# Changing a minibinder for a GntR family regulator, side chain by side chain

The starting design is a helical, 69-residue minibinder that rests mainly on its second and fourth helices. Its target is a DNA-binding GntR family transcriptional regulator from Thermomonosporaceae. All structures and binding outcomes here are computed, not measured.

Target sequence: MTRRTAWGTYTRITAALRQRITDGTYATGSCLPSEAALCAEFGVARTTVRRALSTLQDEALITVRPGVGRCVQDDAAQPRTRSEHIAANLRHQIETGRFQPGDPLPSEAQLSRRYGVSRSTARTALKALEAAGLVTCVHGKGRYVRQDVPR

Starting binder: PSPELRELFRRFRRGDIDEDEFYHLLELAEMQGRTDVLYYIARNIPPALRHIFYTVFGDDEEFRRAMNQ

This is the structural model for those sequences.
Amino acid sequence: MTRRTAWGTYTRITAALRQRITDGTYATGSCLPSEAALCAEFGVARTTVRRALSTLQDEALITVRPGVGRCVQDDAAQPRTRSEHIAANLRHQIETGRFQPGDPLPSEAQLSRRYGVSRSTARTALKALEAAGLVTCVHGKGRYVRQDVPR
Amino acid sequence: PSPELRELFRRFRRGDIDEDEFYHLLELAEMQGRTDVLYYIARNIPPALRHIFYTVFGDDEEFRRAMNQ
Repeated sequence: MTRRTAWGTYTRITAALRQRITDGTYATGSCLPSEAALCAEFGVARTTVRRALSTLQDEALITVRPGVGRCVQDDAAQPRTRSEHIAANLRHQIETGRFQPGDPLPSEAQLSRRYGVSRSTARTALKALEAAGLVTCVHGKGRYVRQDVPR
Repeated sequence: PSPELRELFRRFRRGDIDEDEFYHLLELAEMQGRTDVLYYIARNIPPALRHIFYTVFGDDEEFRRAMNQ
């Protein structure tokens, strides 16, 4: 089993970018190269770059600054628990329409895998969204964006 | 379309596609210039996969409109 698949390429790109963030090649608070530049550097499609960037955002290594781009997360500016970060990211996706009213949210298991956290941490994030009135829990089915969410 | 794109698209239509496979489907369709396939996906996107399509194509007004029709 080897890696010349899109998945294998995406994981290598993600790992390379993560290394650049952790070793300071991309300074804290600075912005990453553009999507076009990353596509050119790695010789991959935009889908692959966007997937890698989304993964880094899920890991709290980068953040989106509207009108600026994607920038290395400044830990000193916004310390958060892992569950608070997950909740904030999901809230942002609800507010921007990535999750629409009635859509299912990722399960605790999917969030645990996606964010590299325990299921308990993922559950805490989902409960925070529920407490904020953004999602509802349907027994045996999971959590869904509330139908009456404003905006 | 390539055999791999055709297979992943078939899995999408049957509802038998996971998130990794769905990303790969989008990548292949984009690389092969299959905008027709991408519009079909947007128009028929299952709610559970919508956030992924938006991650990749959410900045495209035509695709956003297709998802919401």

On binder helix 2, E19, D20 and E30 form salt bridges with target R114, R51 and R46, respectively, while Y23 lies against target R51 and E27 meets target T47 and T48. Helix 4 stretches from the target loop spanning R98 to P104 across to target R50, which also pairs with binder D59. Both chains have an arginine at position 50, so watch which is meant.

Each mutant is built from, and compared with, the best design so far, called the parent sequence.

## Mutant 1: R50Y, H51R, Y54F, V56F

These changes all fall on helix 4. In the parent sequence, binder R50 pairs with target D103, H51 touches target R98 and F99, Y54 leans on target R98, and V56 meets target T47 and R50.

Predicted affinity is much lower, and the mutant cannot be placed reliably on the target. Removing the charge that pairs with D103 may contribute, but the changes cannot be judged separately.

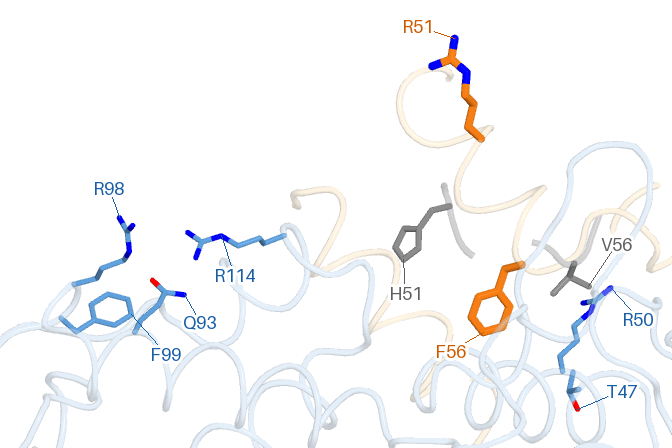
Binder changes V56F and H51R near target T47, R50, R98 and F99, with old side chains in gray, new ones in orange and target residues in blue. Dashes in these pictures mark polar contacts in a single prediction; the discussion ignores those that don't recur across predictions.

## Mutant 2: Y23K, E27T, Y54Q, V56S

Binder Y23 and Y54 rest on target R51 and R98, respectively. Binder E27 and V56 both touch target T47.

The combination is predicted to weaken binding sharply, and no dependable binding mode emerges. Trading aromatic rings and a valine for polar side chains plausibly strips packing surface from both helices.

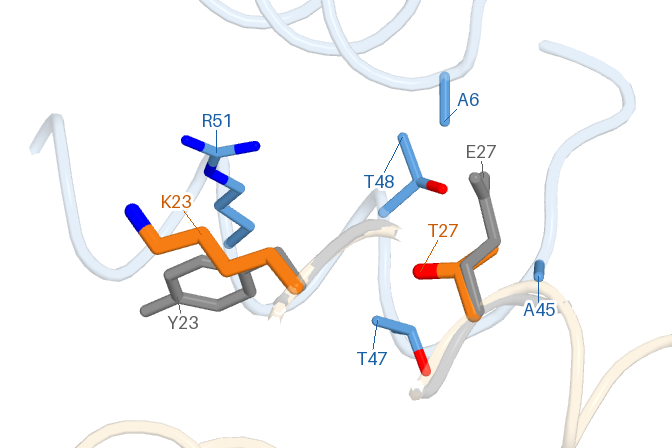
E27T and Y23K overlaid on the parent's pose, near target T47, T48 and R51.

## Mutant 3: E30Y

Binder E30, on helix 2, forms a salt bridge with target R46 and hydrogen bonds to the side chain and backbone of target T47.

This change alone is predicted to destabilize the complex greatly, leaving its geometry uncertain. A bulky, neutral tyrosine probably cannot replace a carboxylate that both pairs with arginine and accepts hydrogen bonds.

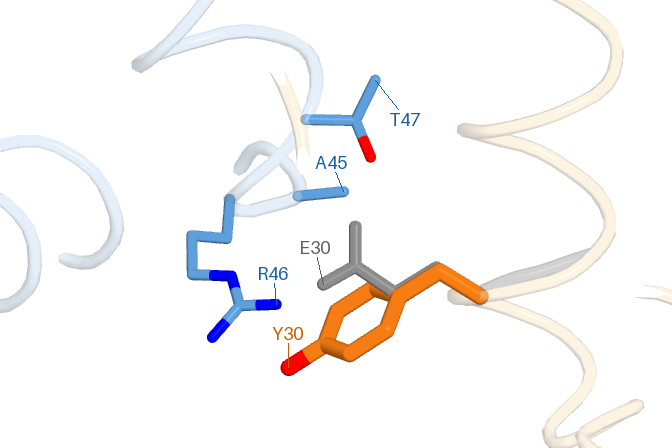
E30Y overlaid on the parent's pose, beside target A45, R46 and T47.

## Mutant 4: T55W

On helix 4, binder T55 only grazes target R50, S54 and R98.

Predicted affinity is lower with tryptophan. The new ring presses against those same residues and hydrogen bonds to the backbone of target R50, but binder H51 loses contact with target R98. The extra bulk may disturb its neighbors more than the added contacts can repay.

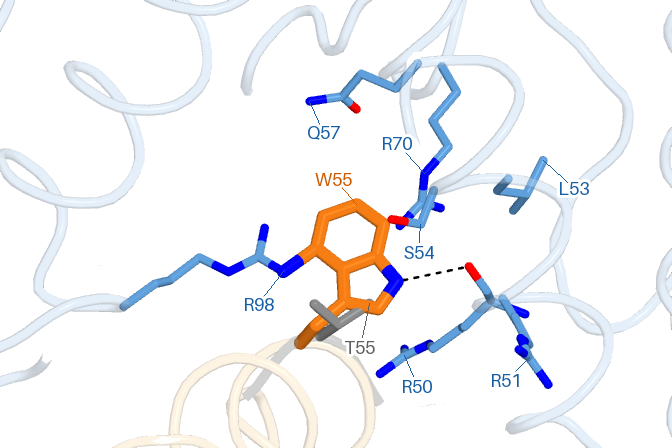
T55W among target R50, S54 and R98.

## Mutant 5: L26S

Binder L26 sits on helix 2, in marginal contact with target T47.

Serine is predicted to weaken binding. It stays just as marginal, but contacts elsewhere rearrange: some form, while binder P47, H51 and V56 lose their packing against target P104, R98 and T47, respectively. Leucine may therefore help indirectly, by holding the binder's helices in place.

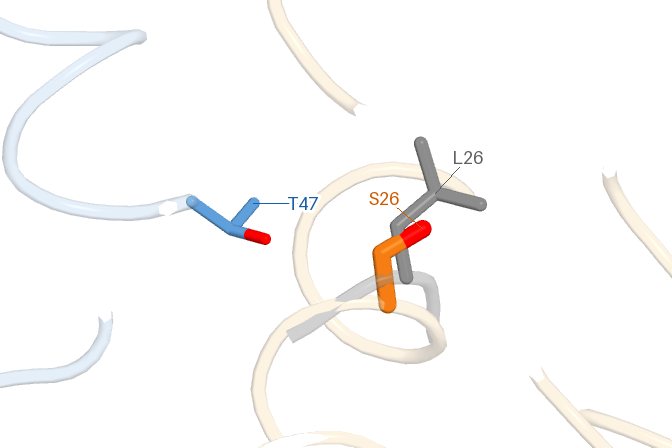
L26S next to target T47.

## Mutant 6: Y23F, E27V, R50E, T55K

Binder Y23 lies on target R51, E27 hydrogen bonds to target T48, and binder R50 pairs with target D103. Binder T55 skims target R50, S54 and R98.

The mutant has far lower predicted affinity and no trustworthy placement. Charge repulsion is one possible cause, since R50E would put an acid near an aspartate and T55K a lysine near arginines.

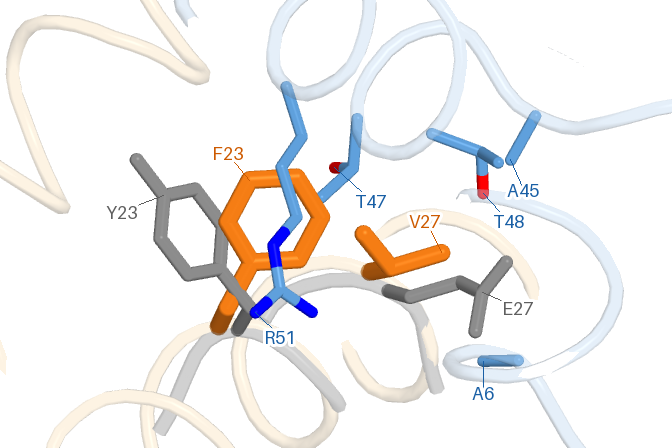
E27V and Y23F superimposed on the parent's pose, near target T47, T48 and R51.

## Mutant 7: D20E, E27T

On helix 2, binder D20 touches target W7 and pairs with target R51. Binder E27 rests on target T47 and hydrogen bonds to target T48.

Together the changes are predicted to destabilize the complex. E20 keeps the aspartate's contacts. T27 gives up T48 and hydrogen bonds to T47, while binder E30 loses its bond to that side chain. This rewiring may be the cost, although neither change is tested alone.

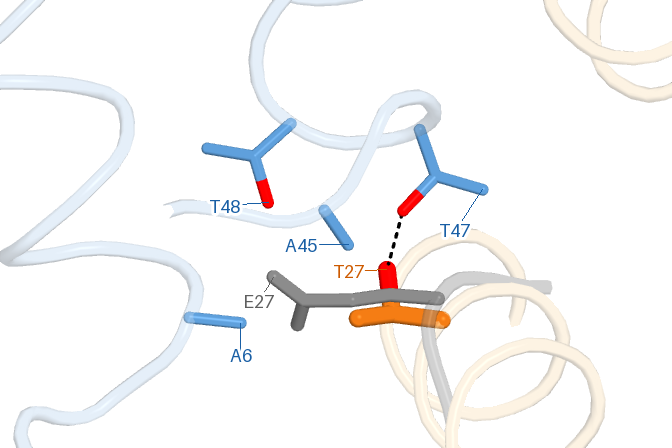
E27T near target A45, T47 and T48.

## Mutant 8: Y23W

Binder Y23 lays its ring against target R51 from helix 2.

Predicted affinity is higher, and Y23W joins the parent sequence. The tryptophan covers target T47 as well as R51, and binder V56 and D59 gain polar contacts with target R46. A broader aromatic face likely suits the arginine's long side chain and flat, charged tip.

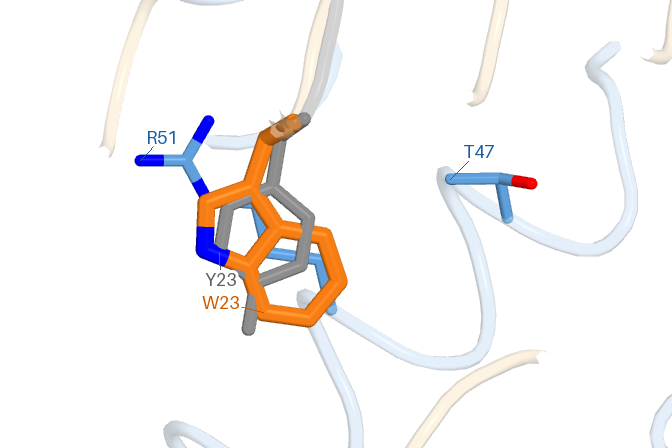
Y23W beside target T47 and R51.

## Mutant 9: H51R, T55V

In the parent sequence, binder H51 touches target F99, while T55 only brushes target R50, S54 and R98.

The pair is predicted to strengthen binding, and both changes carry forward. The binder shifts, and its new R51 forms a salt bridge with target D58 and a hydrogen bond to target S54. V55 nestles against target R50 and S54, with a backbone hydrogen bond to the former. These gains apparently outweigh losses that include binder R50's salt bridge with target D103.

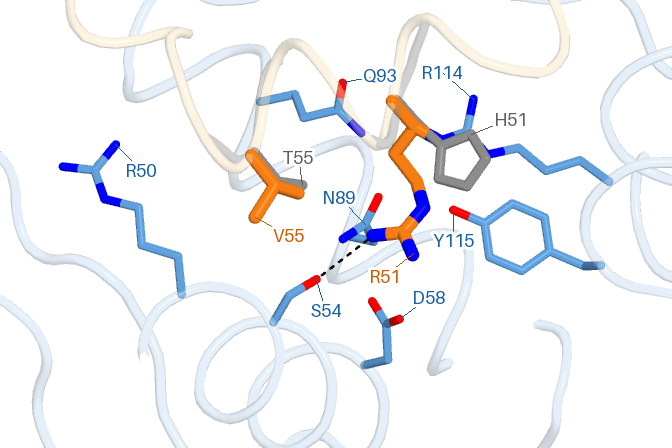
H51R and T55V near target R50, S54 and D58, with the old binder overlaid on the new pose.

## Mutant 10: R11K, Y54W, V55D, F57Y

Binder R11, on helix 1, has no lasting target contact, and at this point neither does Y54. V55 sits against target R50 and S54, and F57 grazes target R46 and R50.

This set is predicted to stabilize the complex, and all of it enters the parent sequence. In another shift of pose, W54 settles on target G97 and R98. D55 keeps the backbone bond to target R50, hydrogen bonds to target S54 and pairs with target R98. Binder W23 also reaches target R50 and S54. K11 and Y57 make little or no contact, so W54 and D55 are the likelier contributors.

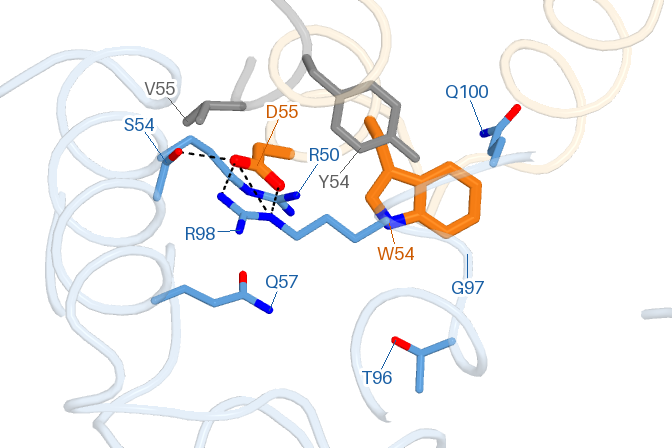
V55D and Y54W near target R50, S54, G97 and R98.

## Mutant 11: A48E, W54Y, D55T, Y57F

Binder A48 and Y57 lightly touch target P104 and R46, respectively. W54 covers target G97 and R98, and D55 engages target R50, S54 and R98.

Predicted affinity is far lower. The pose moves, E48 and Y54 find no stable partner, and F57 stays peripheral. T55 merely rests on target R50. Losing both the ring and the acid at target R98 is a likely explanation.

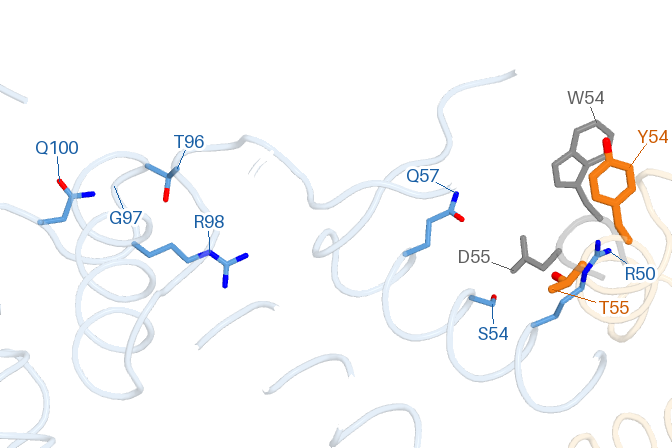
D55T and W54Y near target R50, S54, G97 and R98.

## Mutant 12: R51H

Binder R51 pairs with target D58 and lies along target R98 and F99, close to the positive charges of target R98 and R114.

Restoring histidine is predicted to weaken binding greatly. H51 still touches R98 and F99, but the salt bridge is gone, as is binder R50's hydrogen bond to the backbone of target P101. Arginine's reach to D58 seems well worth the nearby repulsion.

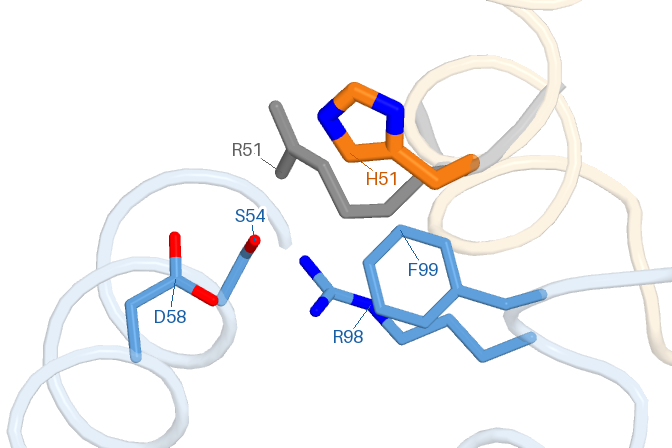
R51H among target S54, D58, R98 and F99.

## Mutant 13: D55T

Binder D55 pairs with target R98, hydrogen bonds to target S54 and uses its backbone to bond to target R50.

Threonine is predicted to destabilize the complex severely. Of those contacts only the backbone bond survives, and binder E30 also loses its salt bridge with target R46. Because the change comes alone, it suggests that this site needs the carboxylate, and that being small and polar is not enough.

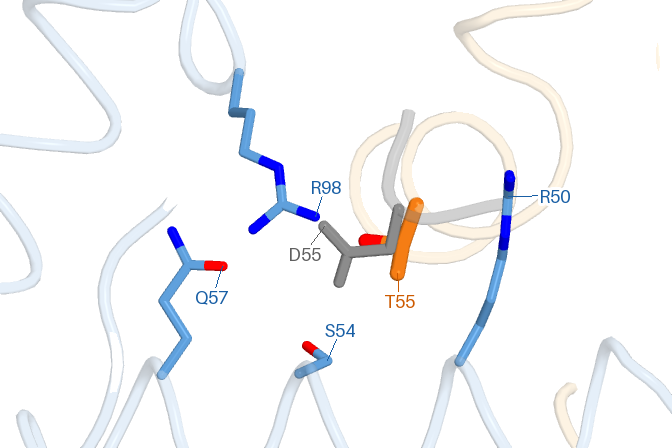
D55T near target R50, S54 and R98.

## Mutant 14: W23A

Binder W23 now spreads across target R50, R51 and S54.

With alanine, predicted affinity is much lower and the binder has no well-defined position. A methyl group cannot cover the same stretch of target helix, which suggests that the ring is a major anchor.

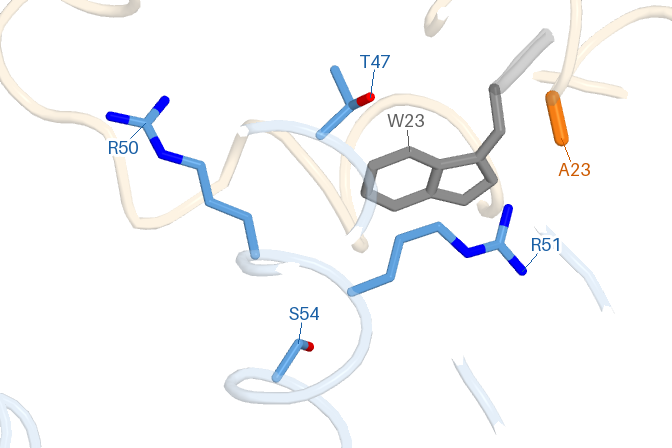
W23A near target T47, R50, R51 and S54.

## Mutant 15: R34M

Binder R34 lies in a loop and makes no persistent contact with the target.

Predicted affinity is essentially unchanged, and the parent sequence keeps its arginine. Methionine does not engage the target either, which probably explains the indifference.

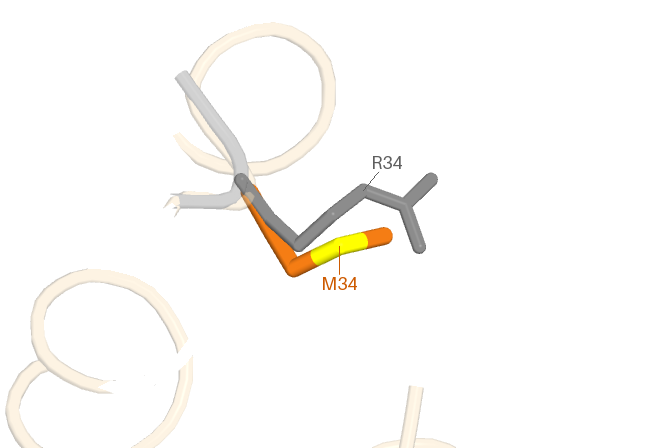
R34M, with no target residue near enough to show.

## Mutant 16: H24Q, P47M, W54A, D55Y

Binder H24 has no regular partner, and P47 skims target G102 to P104. W54 and D55 both engage target R98, with D55 also bonding to target R50 and S54.

These changes are predicted to weaken binding drastically, and no convincing arrangement is found. Removing the ring at 54 and the charge at 55 could account for this, though the other changes may contribute.

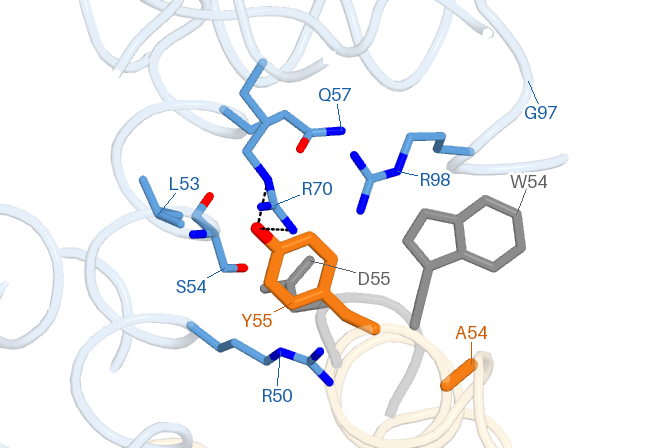
D55Y and W54A near target R50, S54, G97 and R98.

## Mutant 17: H24D, R50K, W54Y, D55Y

Binder R50 pairs with target D103 and hydrogen bonds to the backbone of target P101. H24 remains unengaged, while W54 and D55 hold target R98.

Predicted affinity is again far lower, with no reliable structure to inspect. Losing D55 is a reasonable suspect given mutant 13, but its share cannot be separated from the rest.

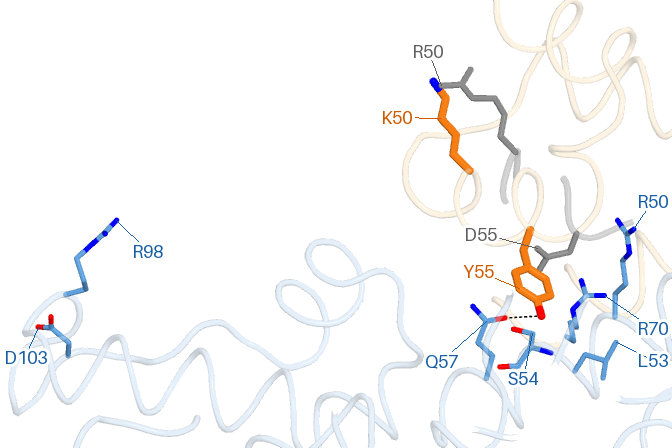
D55Y and R50K near target R50, S54, R98 and D103.

## The final design and what this target wants

The best design is mutant 10, which differs from the start by R11K, Y23W, H51R, Y54W, T55D and F57Y. Its predicted affinity is far higher than the starting design's, and its interface is modelled with confidence.

Final binder: PSPELRELFRKFRRGDIDEDEFWHLLELAEMQGRTDVLYYIARNIPPALRRIFWDVYGDDEEFRRAMNQ

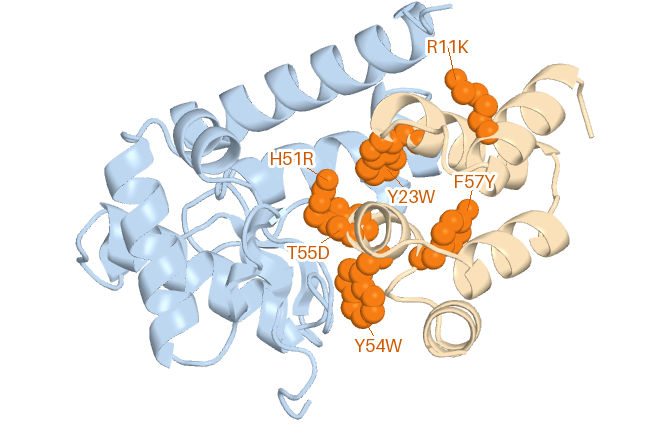
The final complex, with the target in pale blue, the binder in pale orange and side chains that differ from the start as orange spheres.

The predictions favor a binder that meets this arginine-rich surface with acids and broad aromatic rings. On helix 2, that means tryptophan at 23 against target R50, R51 and S54, flanked by acids at 20 and 30 for target R51 and R46. Binder E27, against target T47, also looks worth keeping, though it is never changed alone.

On helix 4, the clearest preferences are arginine at 51 to reach target D58 and aspartate at 55 for target S54 and R98. Tryptophan at 54 over target G97 and R98, and arginine at 50 for target D103, are supported only by contacts and combined changes. The backbone of binder V56 bonds to target R46 and R50, and binder D59 pairs with the latter.

The predictions disfavor removing the ring at binder position 23, giving up the charges at 30, 51 or 55, putting a bulky ring at 55, or replacing L26 with serine. Extra contact alone is no guarantee of higher predicted affinity: size and charge need to suit the site.